Q: The target is mRNA interferase from Brevundimonas.

Target sequence: MVQRGEIWWIKLDPTVGHKIRKTRPCVIVSPDAMNRSGASIIVPLTGGGAHRRFRVPASVQDKPGSAAVDQVRTVDHTRLGRRIGEADPRLLREVLAVLREMFED

Starting binder: QSDEDIYKEVMDAMEKHQDDPDYAEKVKKLIKKLIKKVKSPETVAALYMMLAIVEKAMEARADGDDDDDDDDQ

Predicted starting complex, target first:
Amino acid sequence: MVQRGEIWWIKLDPTVGHKIRKTRPCVIVSPDAMNRSGASIIVPLTGGGAHRRFRVPASVQDKPGSAAVDQVRTVDHTRLGRRIGEADPRLLREVLAVLREMFED
Amino acid sequence: QSDEDIYKEVMDAMEKHQDDPDYAEKVKKLIKKLIKKVKSPETVAALYMMLAIVEKAMEARADGDDDDDDDDQ
């Protein structure tokens, strides 16, 4: 049962075919009605880049990092691995706020 | 018609048209049509997110810029 605000390991394909596919922690930002449909909108968590535009500082497994809101994408649930936990509600709120700002024209 | 059926319709269209040169236009047109039918604010917000993601993918293809962060383990 995938729910909004959860953090999951998700397989993200690189564009270069010779590299090993990376699995990254990602925050589920899609509503639960979408999650029940078998797909989700996700924001990857990275170990760096907190100073970049559209990045939200975040703790990633007790280490400093950021939510890369600029890398938001839709994934099929076949790419989901294990559930890590839940995002801090403040982190989720900030990520959603950045999404709104990024998509305003 | 349920919100889940709406999400499945969008995802099916994305898969069906992923190789079409008019992919983004077809998917955007569908999403805009569905937004008018949906009453749930949560689903409207999700559809706007999906619309924006499709538009952002169009811009990335035009620019040819598709980098991940250098956060290697």
């Amino acid at each position: 049962m995938v729910q909004r605000g959860e953090i999951w390991w998700i397989k993200l394909d690189p564009t270069v075919g010779h590299k090993i596919r990376k699995t990254r922690p990602c925050v589920i930002v899609s509503p639960d009605a979408m999650n029940r449909s078998g797909a989700s909108i996700i924001v990857p968590l990275t170990g760096g880049g907190a100073h970049r535009r559209f990045r939200v500082p975040a703790s990633v497994q007790d280490k400093p990092g950021s939510a890369a809101v600029d890398q938001v994408r839709t994934v099929d649930h076949t790419r989901l691995g294990r559930r890590i936990g839940e995002a801090d509600p403040r982190l989720l709120r900030e990520v959603l706020a950045v999404l709104r700002e990024m998509f305003e024209d | 018609q349920s919100d889940e059926d709406i999400y499945k319709e969008v995802m099916d269209a994305m898969e069906k048209h992923q190789d079409d040169p008019d992919y983004a236009e077809k998917v955007k047109k569908l999403i805009k049509k569905l937004i008018k039918k949906v009453k749930s604010p949560e689903t409207v917000a999700a559809l706007y997110m999906m619309l924006a993601i499709v538009e952002k993918a169009m811009e990335a293809r035009a620019d040819g810029d598709d980098d991940d962060d250098d956060d290697d383990q």

A: All structures and binding outcomes here are computational estimates; none has been measured.

Q: The first step makes the binder swaps E4Q, I53Y and D69E. How does this rank against the start in predicted binding?

A: Far below, with no reliable placement on the target. Originally, E4 in helix 1 touches target R36, I53 in helix 3 meets target I41 and V72, and loop residue D69 pairs with target R55. Tyrosine may crowd that hydrophobic patch, but the swaps cannot be separated. The start remains the working design, which only a better variant replaces.

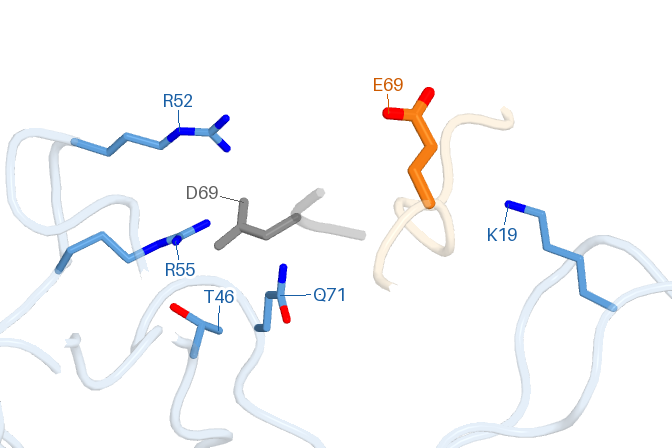
D69E, overlaid on the earlier pose near target R52 and R55, with the old side chain gray, the new orange and target residues blue. Only one of the repeated predictions is pictured each time, with dashes for its possible hydrogen bonds; the discussion ignores those that don't recur across predictions.

Q: With Y7V, M49Y and K56E, does predicted binding go down?

A: Yes, sharply, and no dependable complex emerges. Y7 in helix 1 normally covers target A33, M34 and S37, while helix 3's M49 and K56 meet target I41 and M102, respectively. Losing a ring, adding bulk or reversing a charge could each spoil the fit.

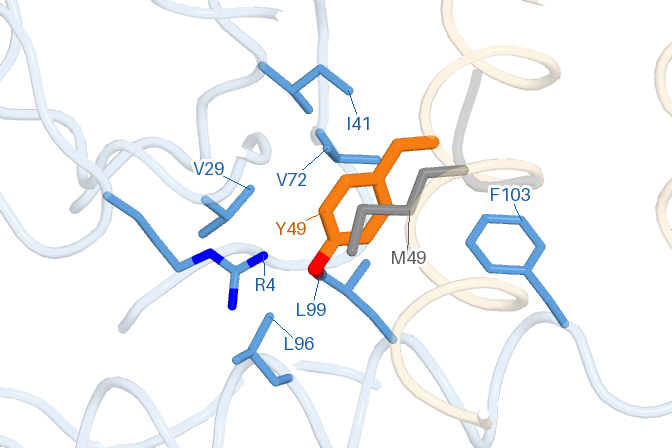
M49Y among target I41, L99 and F103.

Q: Should E4K with I53M bind worse than the working design?

A: Yes, far worse by prediction, with an uncertain placement. Lysine puts a positive charge where E4 meets target R36, suggesting repulsion. Methionine keeps position 53 hydrophobic for target I41 and V72, and its own effect is unknown.

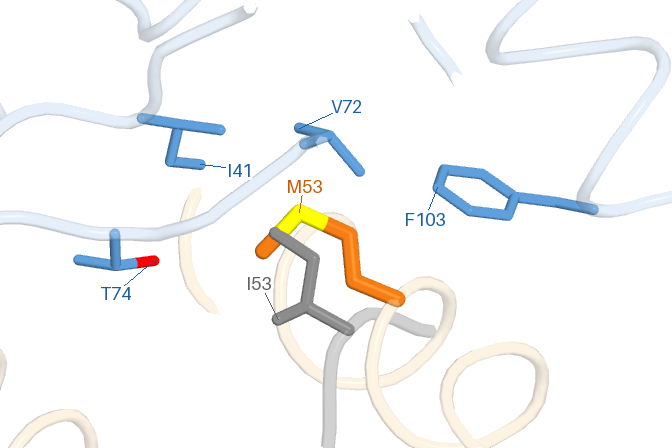
I53M near target I41, V72 and F103.

Q: Can Y7L, E42N and D72F out-bind the working design?

A: No, they are predicted to fall short. The swaps remove the ring beside target M34, shorten helix 3's E42 beside target P31, and enlarge a loop residue with no stable partner. The modelled complex is too uncertain to identify a cause.

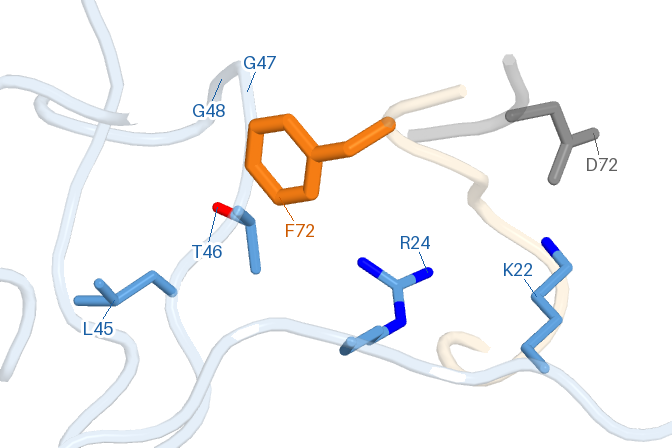
D72F, overlaid on the earlier pose near target R24, L45 and T46.

Q: Are D71Q and D72L tolerated without loss of predicted affinity?

A: Yes, and it even improves, so both enter the working design. In the binder's acidic tail, Q71 only grazes target G47, which D71 rested against. Leucine, however, gives the previously unengaged position 72 a hold on target P25 and V60, nonpolar side chains that plausibly prefer it to aspartate. Binder R61 also reaches target T15.

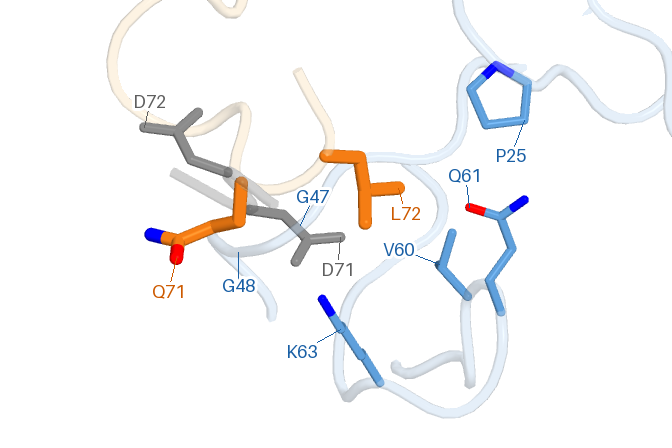
D72L and D71Q near target P25, G47 and V60, with the old binder overlaid on the new pose.

Q: Where do M50D, I53Y and G64I rank against the working design?

A: Far below it in predicted binding, without a credible pose. M50 in helix 3 normally lies against target M34 and I41, I53 against target I41, V72 and F103, and loop residue G64 skims target Q71. Burying aspartate among hydrophobic groups is probably costly, though either bulkier swap could also hurt.

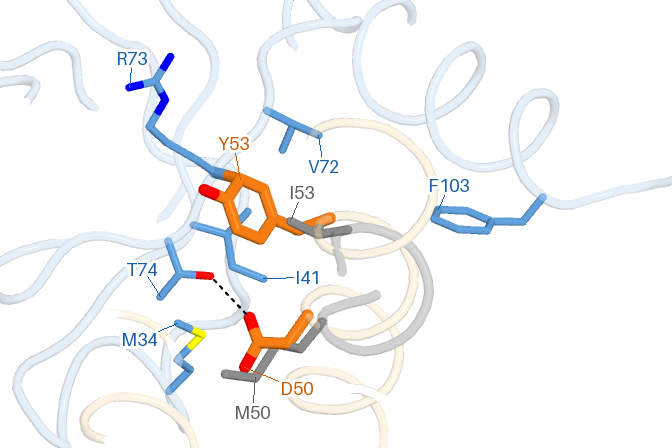
I53Y and M50D near target M34, I41 and V72.

Q: Does predicted binding drop after Y7F, T43S and D69N?

A: No, it rises, and all are kept. F7 still covers target A33 and M34, a nonpolar surface suited to its ring, while binder K8 takes over target S37. S43 in helix 3 newly brushes target P31 and A33, and N69 skims target T46 and G47 as D69 did. Binder D66 gains a salt bridge to target R52, but other contacts disappear, so the source of the gain is unclear.

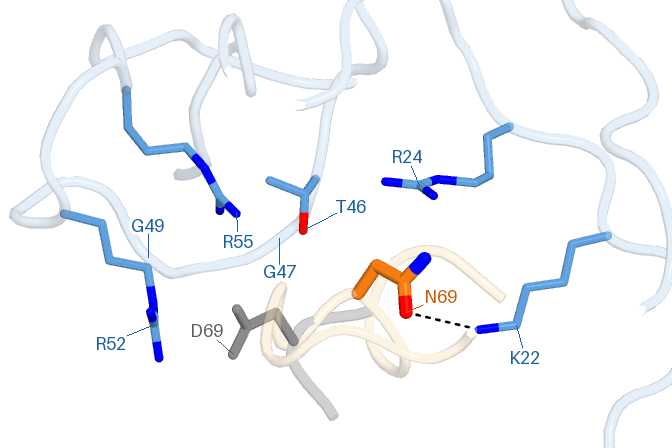
D69N near target T46, G47 and R55.

Q: Is a variant with K36P, I53M and D68L expected to bind worse?

A: No, better, and it becomes the working design. The binder repositions. M53 keeps target V72 and R73 and adds I41 and F103, perhaps through its flexible reach. In the tail, L68 trades target G48 for P25, L45, T46 and G47, a surface that plausibly favors leucine. Binder D65 pairs with target R52 and R55 as D66 releases that R52. Position 36, in helix 2, has no lasting contact before or after. No swap earns sole credit, but M53's earlier poor showing evidently depends on context.

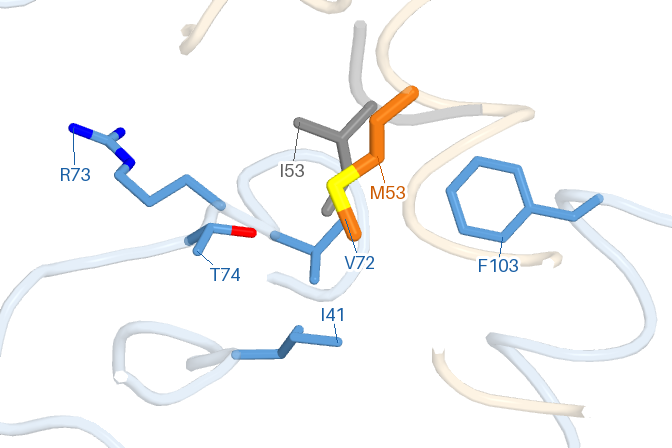
I53M beside target I41, V72, R73 and F103.

Q: Can F7Y with E42A beat the working design?

A: No, the prediction falls far short and gives no trustworthy pose. Tyrosine restores a hydroxyl beside target A33 and M34, and alanine trims the side chain meeting target P31. Earlier designs accommodate Y7, which casts suspicion on E42A without isolating it.

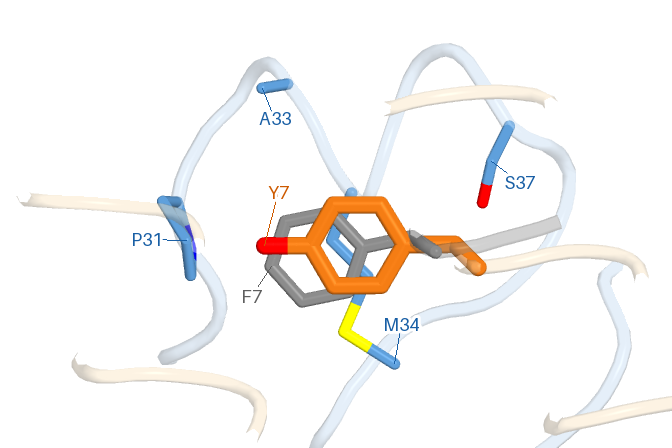
F7Y near target P31, A33 and M34.

Q: Do K8L, D65N and L68Y preserve predicted affinity?

A: No, much is lost. L8 in helix 1 sits more firmly against target S37, but the binder moves. Neutral N65 gives up the salt bridges to target R52 and R55, and Y68 only grazes target R24 and T46, leaving leucine's patch. The tail probably needs that charge, that fit or both.

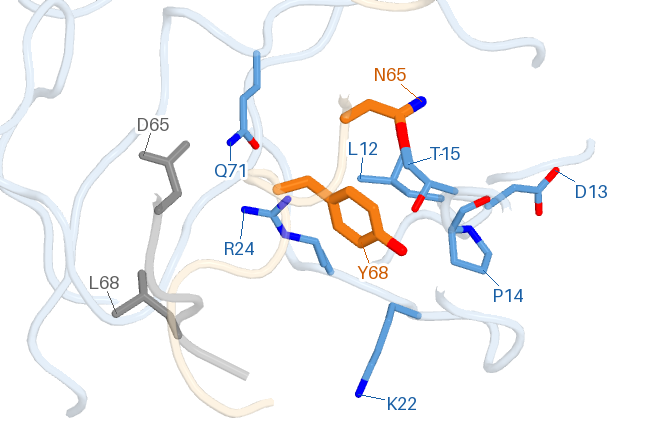
L68Y and D65N near target T15 and R24, with the old binder overlaid on the new pose.

Q: How do A52S, Q71D and Q73P rank in predicted binding?

A: Below the working design. S52 in helix 3 still meets target F103. In the tail, position 71 trades a faint contact with target K63 for one with T46, and P73 touches target K63 instead of making Q73's backbone hydrogen bonds with target Q61 and R82. The binder shifts and D65 loses its salt bridges, perhaps because proline restricts the tail.

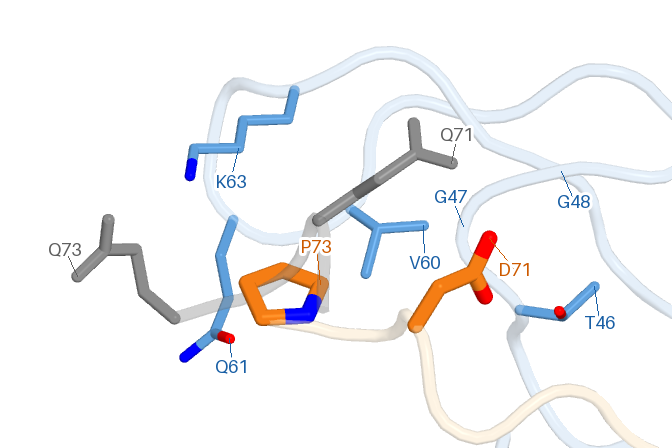
Q73P and Q71D near target T46, Q61 and K63, with the old binder overlaid on the new pose.

Q: Do K8R and L72F lower predicted binding?

A: Yes, they do. R8 makes fuller contact with target S37, but F72 finds no stable partner, whereas L72 nestles among target W9, P25, V60, Q61 and K63. The rigid ring may fit poorly there. Binder D66 also lets go of target G47.

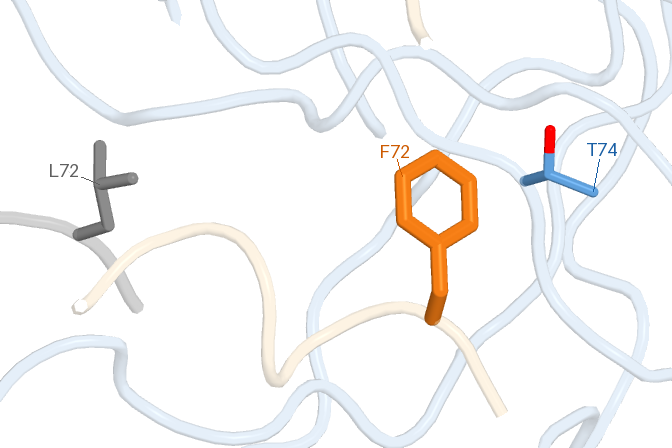
L72F with target T74, the old binder overlaid on the new pose.

Q: Should S43A, L68V and N69H bind worse than the working design?

A: Yes, worse, according to the prediction. A43 still brushes target P31, but as the binder moves, V68 leaves leucine's patch and merely grazes target R24. H69 loses asparagine's contact with target W9 and hydrogen bond to the backbone of target T23. Valine may be too short, and histidine the wrong shape.

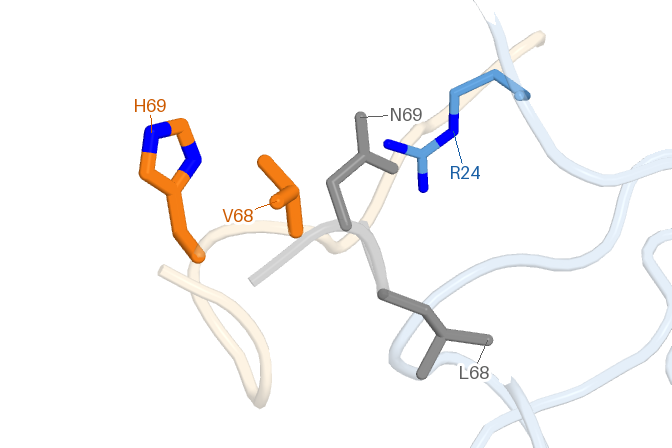
L68V and N69H near target R24, with the old binder overlaid on the new pose.

Q: Can M11F with E42A out-bind the working design?

A: No, predicted binding is far weaker. In helix 1, F11 keeps methionine's contacts with target A39 and T74 and adds M34 and S37, while A42 still touches target P31. The contacts do not explain the loss, although E42A now appears in two much poorer variants.

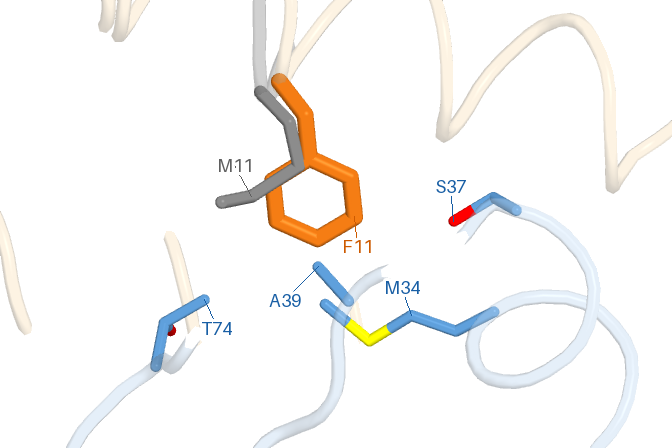
M11F among target M34, S37, A39 and T74.

Q: Are S43P and Q71M tolerated without loss of predicted affinity?

A: No, the loss is large. M71 sits closer against target K63, P43 brushes target P31 and A33 as serine did, and binder D66 pairs with target R24. Yet binder E4, E42 and D65 lose their links to target R36, P31 and R55, respectively. Proline may distort helix 3, since it cannot donate a backbone hydrogen bond.

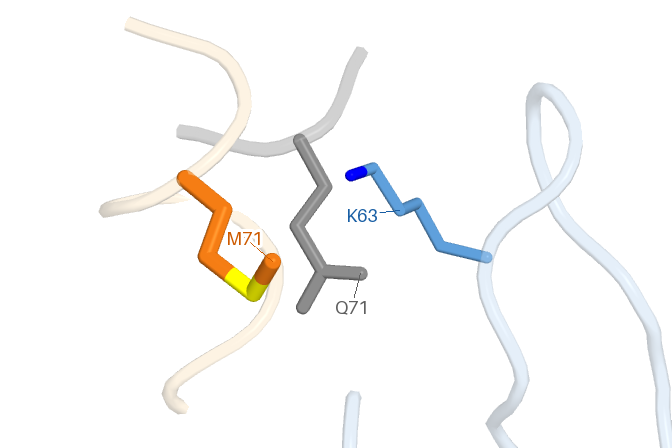
Q71M beside target K63.

Q: Where do E15K and M49L rank in predicted binding?

A: Above the working design, so both are kept. E15 in helix 1 has no stable partner, whereas K15 forms a salt bridge with target D76. L49 retains methionine's hydrophobic contacts with target I41, L99 and F103. Binder D67 loses its pairing with target K22. The new charge match is a plausible source of the gain, though leucine may contribute.

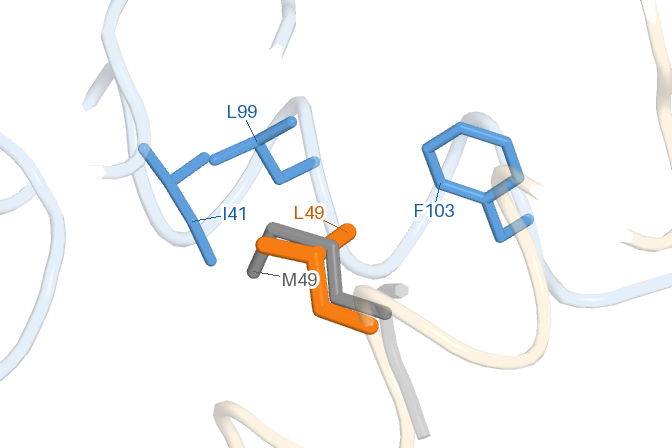
M49L against target I41, L99 and F103.

Q: After A52G and D66K, does predicted binding go down?

A: No, it stays about level, so the working design is unchanged. Without its methyl group, position 52 only skims target F103. K66 replaces a backbone hydrogen bond with target G47 by one with T46, and reliance on backbone may explain why charge reversal is tolerated. Binder K15 loses target D76, so that bridge seems not to be essential.

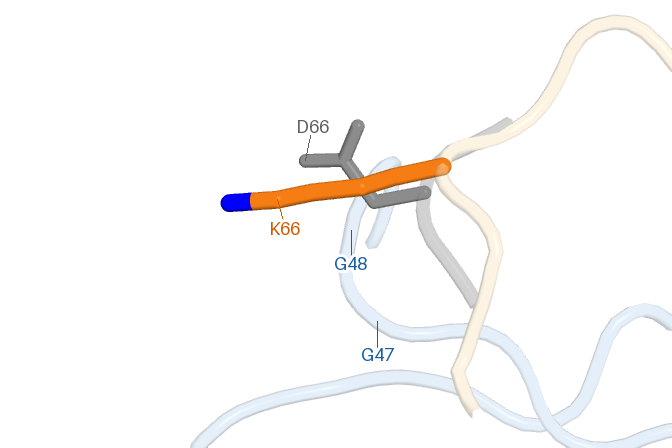
D66K near target G47 and G48.

Q: Is F7V with Q73T expected to bind worse?

A: Yes, far worse, with no reliable complex. Valine probably cannot span target P31, A33 and M34 as the ring does, echoing the earlier Y7V step. Threonine may also disturb the tail's hydrogen bonds with target Q61 and R82.

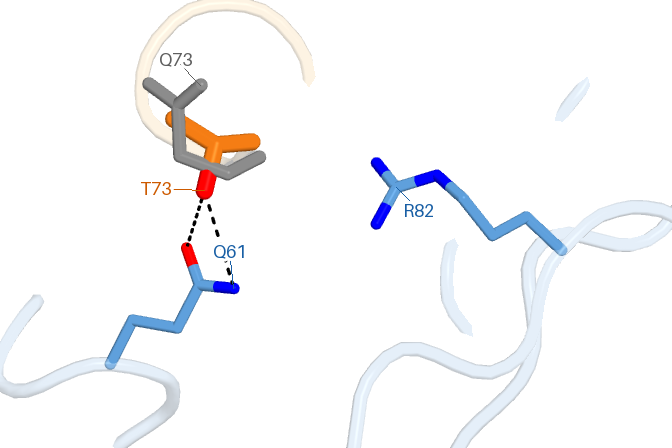
Q73T near target Q61 and R82.

Q: Can K56R, R61A and L68D out-bind the working design?

A: No, they fall short in the prediction. R56 adds target M102 to lysine's contact with target F103, while loop residue A61 loses arginine's faint contacts with target D70, Q71 and R73. D68 abandons target L45, T46 and G47 to pair with K22, and the binder repositions. That salt bridge may be a poor exchange for leucine's fit.

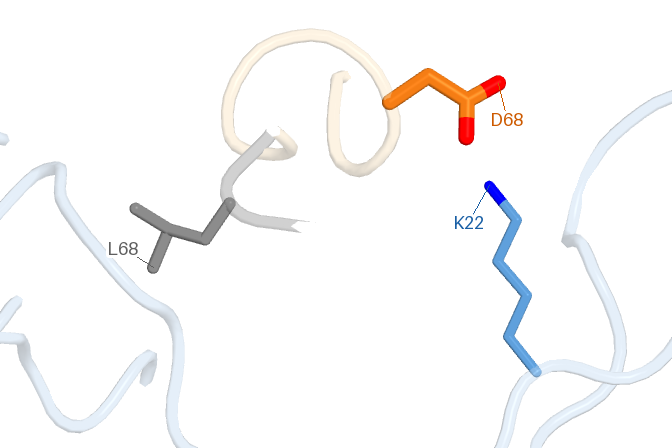
L68D near target K22, with the old binder overlaid on the new pose.

Q: Which design is best overall?

A: The working design completed by E15K and M49L. It also carries Y7F, K36P, T43S, I53M, D68L, D69N, D71Q and D72L, has a confidently modelled interface and is predicted to bind far better than the start.

Final binder: QSDEDIFKEVMDAMKKHQDDPDYAEKVKKLIKKLIPKVKSPESVAALYLMLAMVEKAMEARADGDDDLNDQLQ

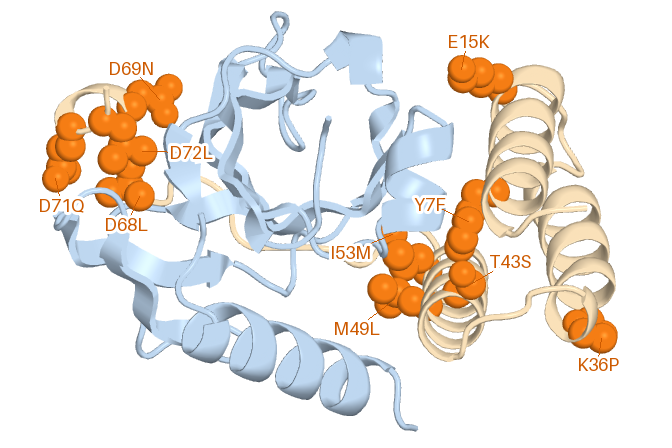
The whole final complex, with the target pale blue, the binder pale orange and side chains differing from the start as orange spheres.

Q: What does this target want from a binder?

A: The predictions favor a hydrophobic helical face with charged partners around it. Binder position 7 suits an aromatic ring against target P31, A33 and M34, and M11 covers target A39 and T74. Binder L49, M50 and M53 supply aliphatic side chains for the surface around target I41, V72 and F103. At the edges, binder E4 pairs with target R36, K15 with target D76, and E42 rests on target P31.

In the tail, they favor leucine at 68 against target L45, T46 and G47, and at 72 against target W9, P25 and V60. Acidic D65 complements target R52 and R55, while N69 and Q73 add hydrogen bonds involving backbone.

They disfavor variants with aliphatic residues at binder position 7, lysine at 4, alanine at 42, proline at 43, aspartate at 50, tyrosine at 49 or 53, or replacements for the tail leucines. Because swaps always come in groups, each of these preferences is an inference.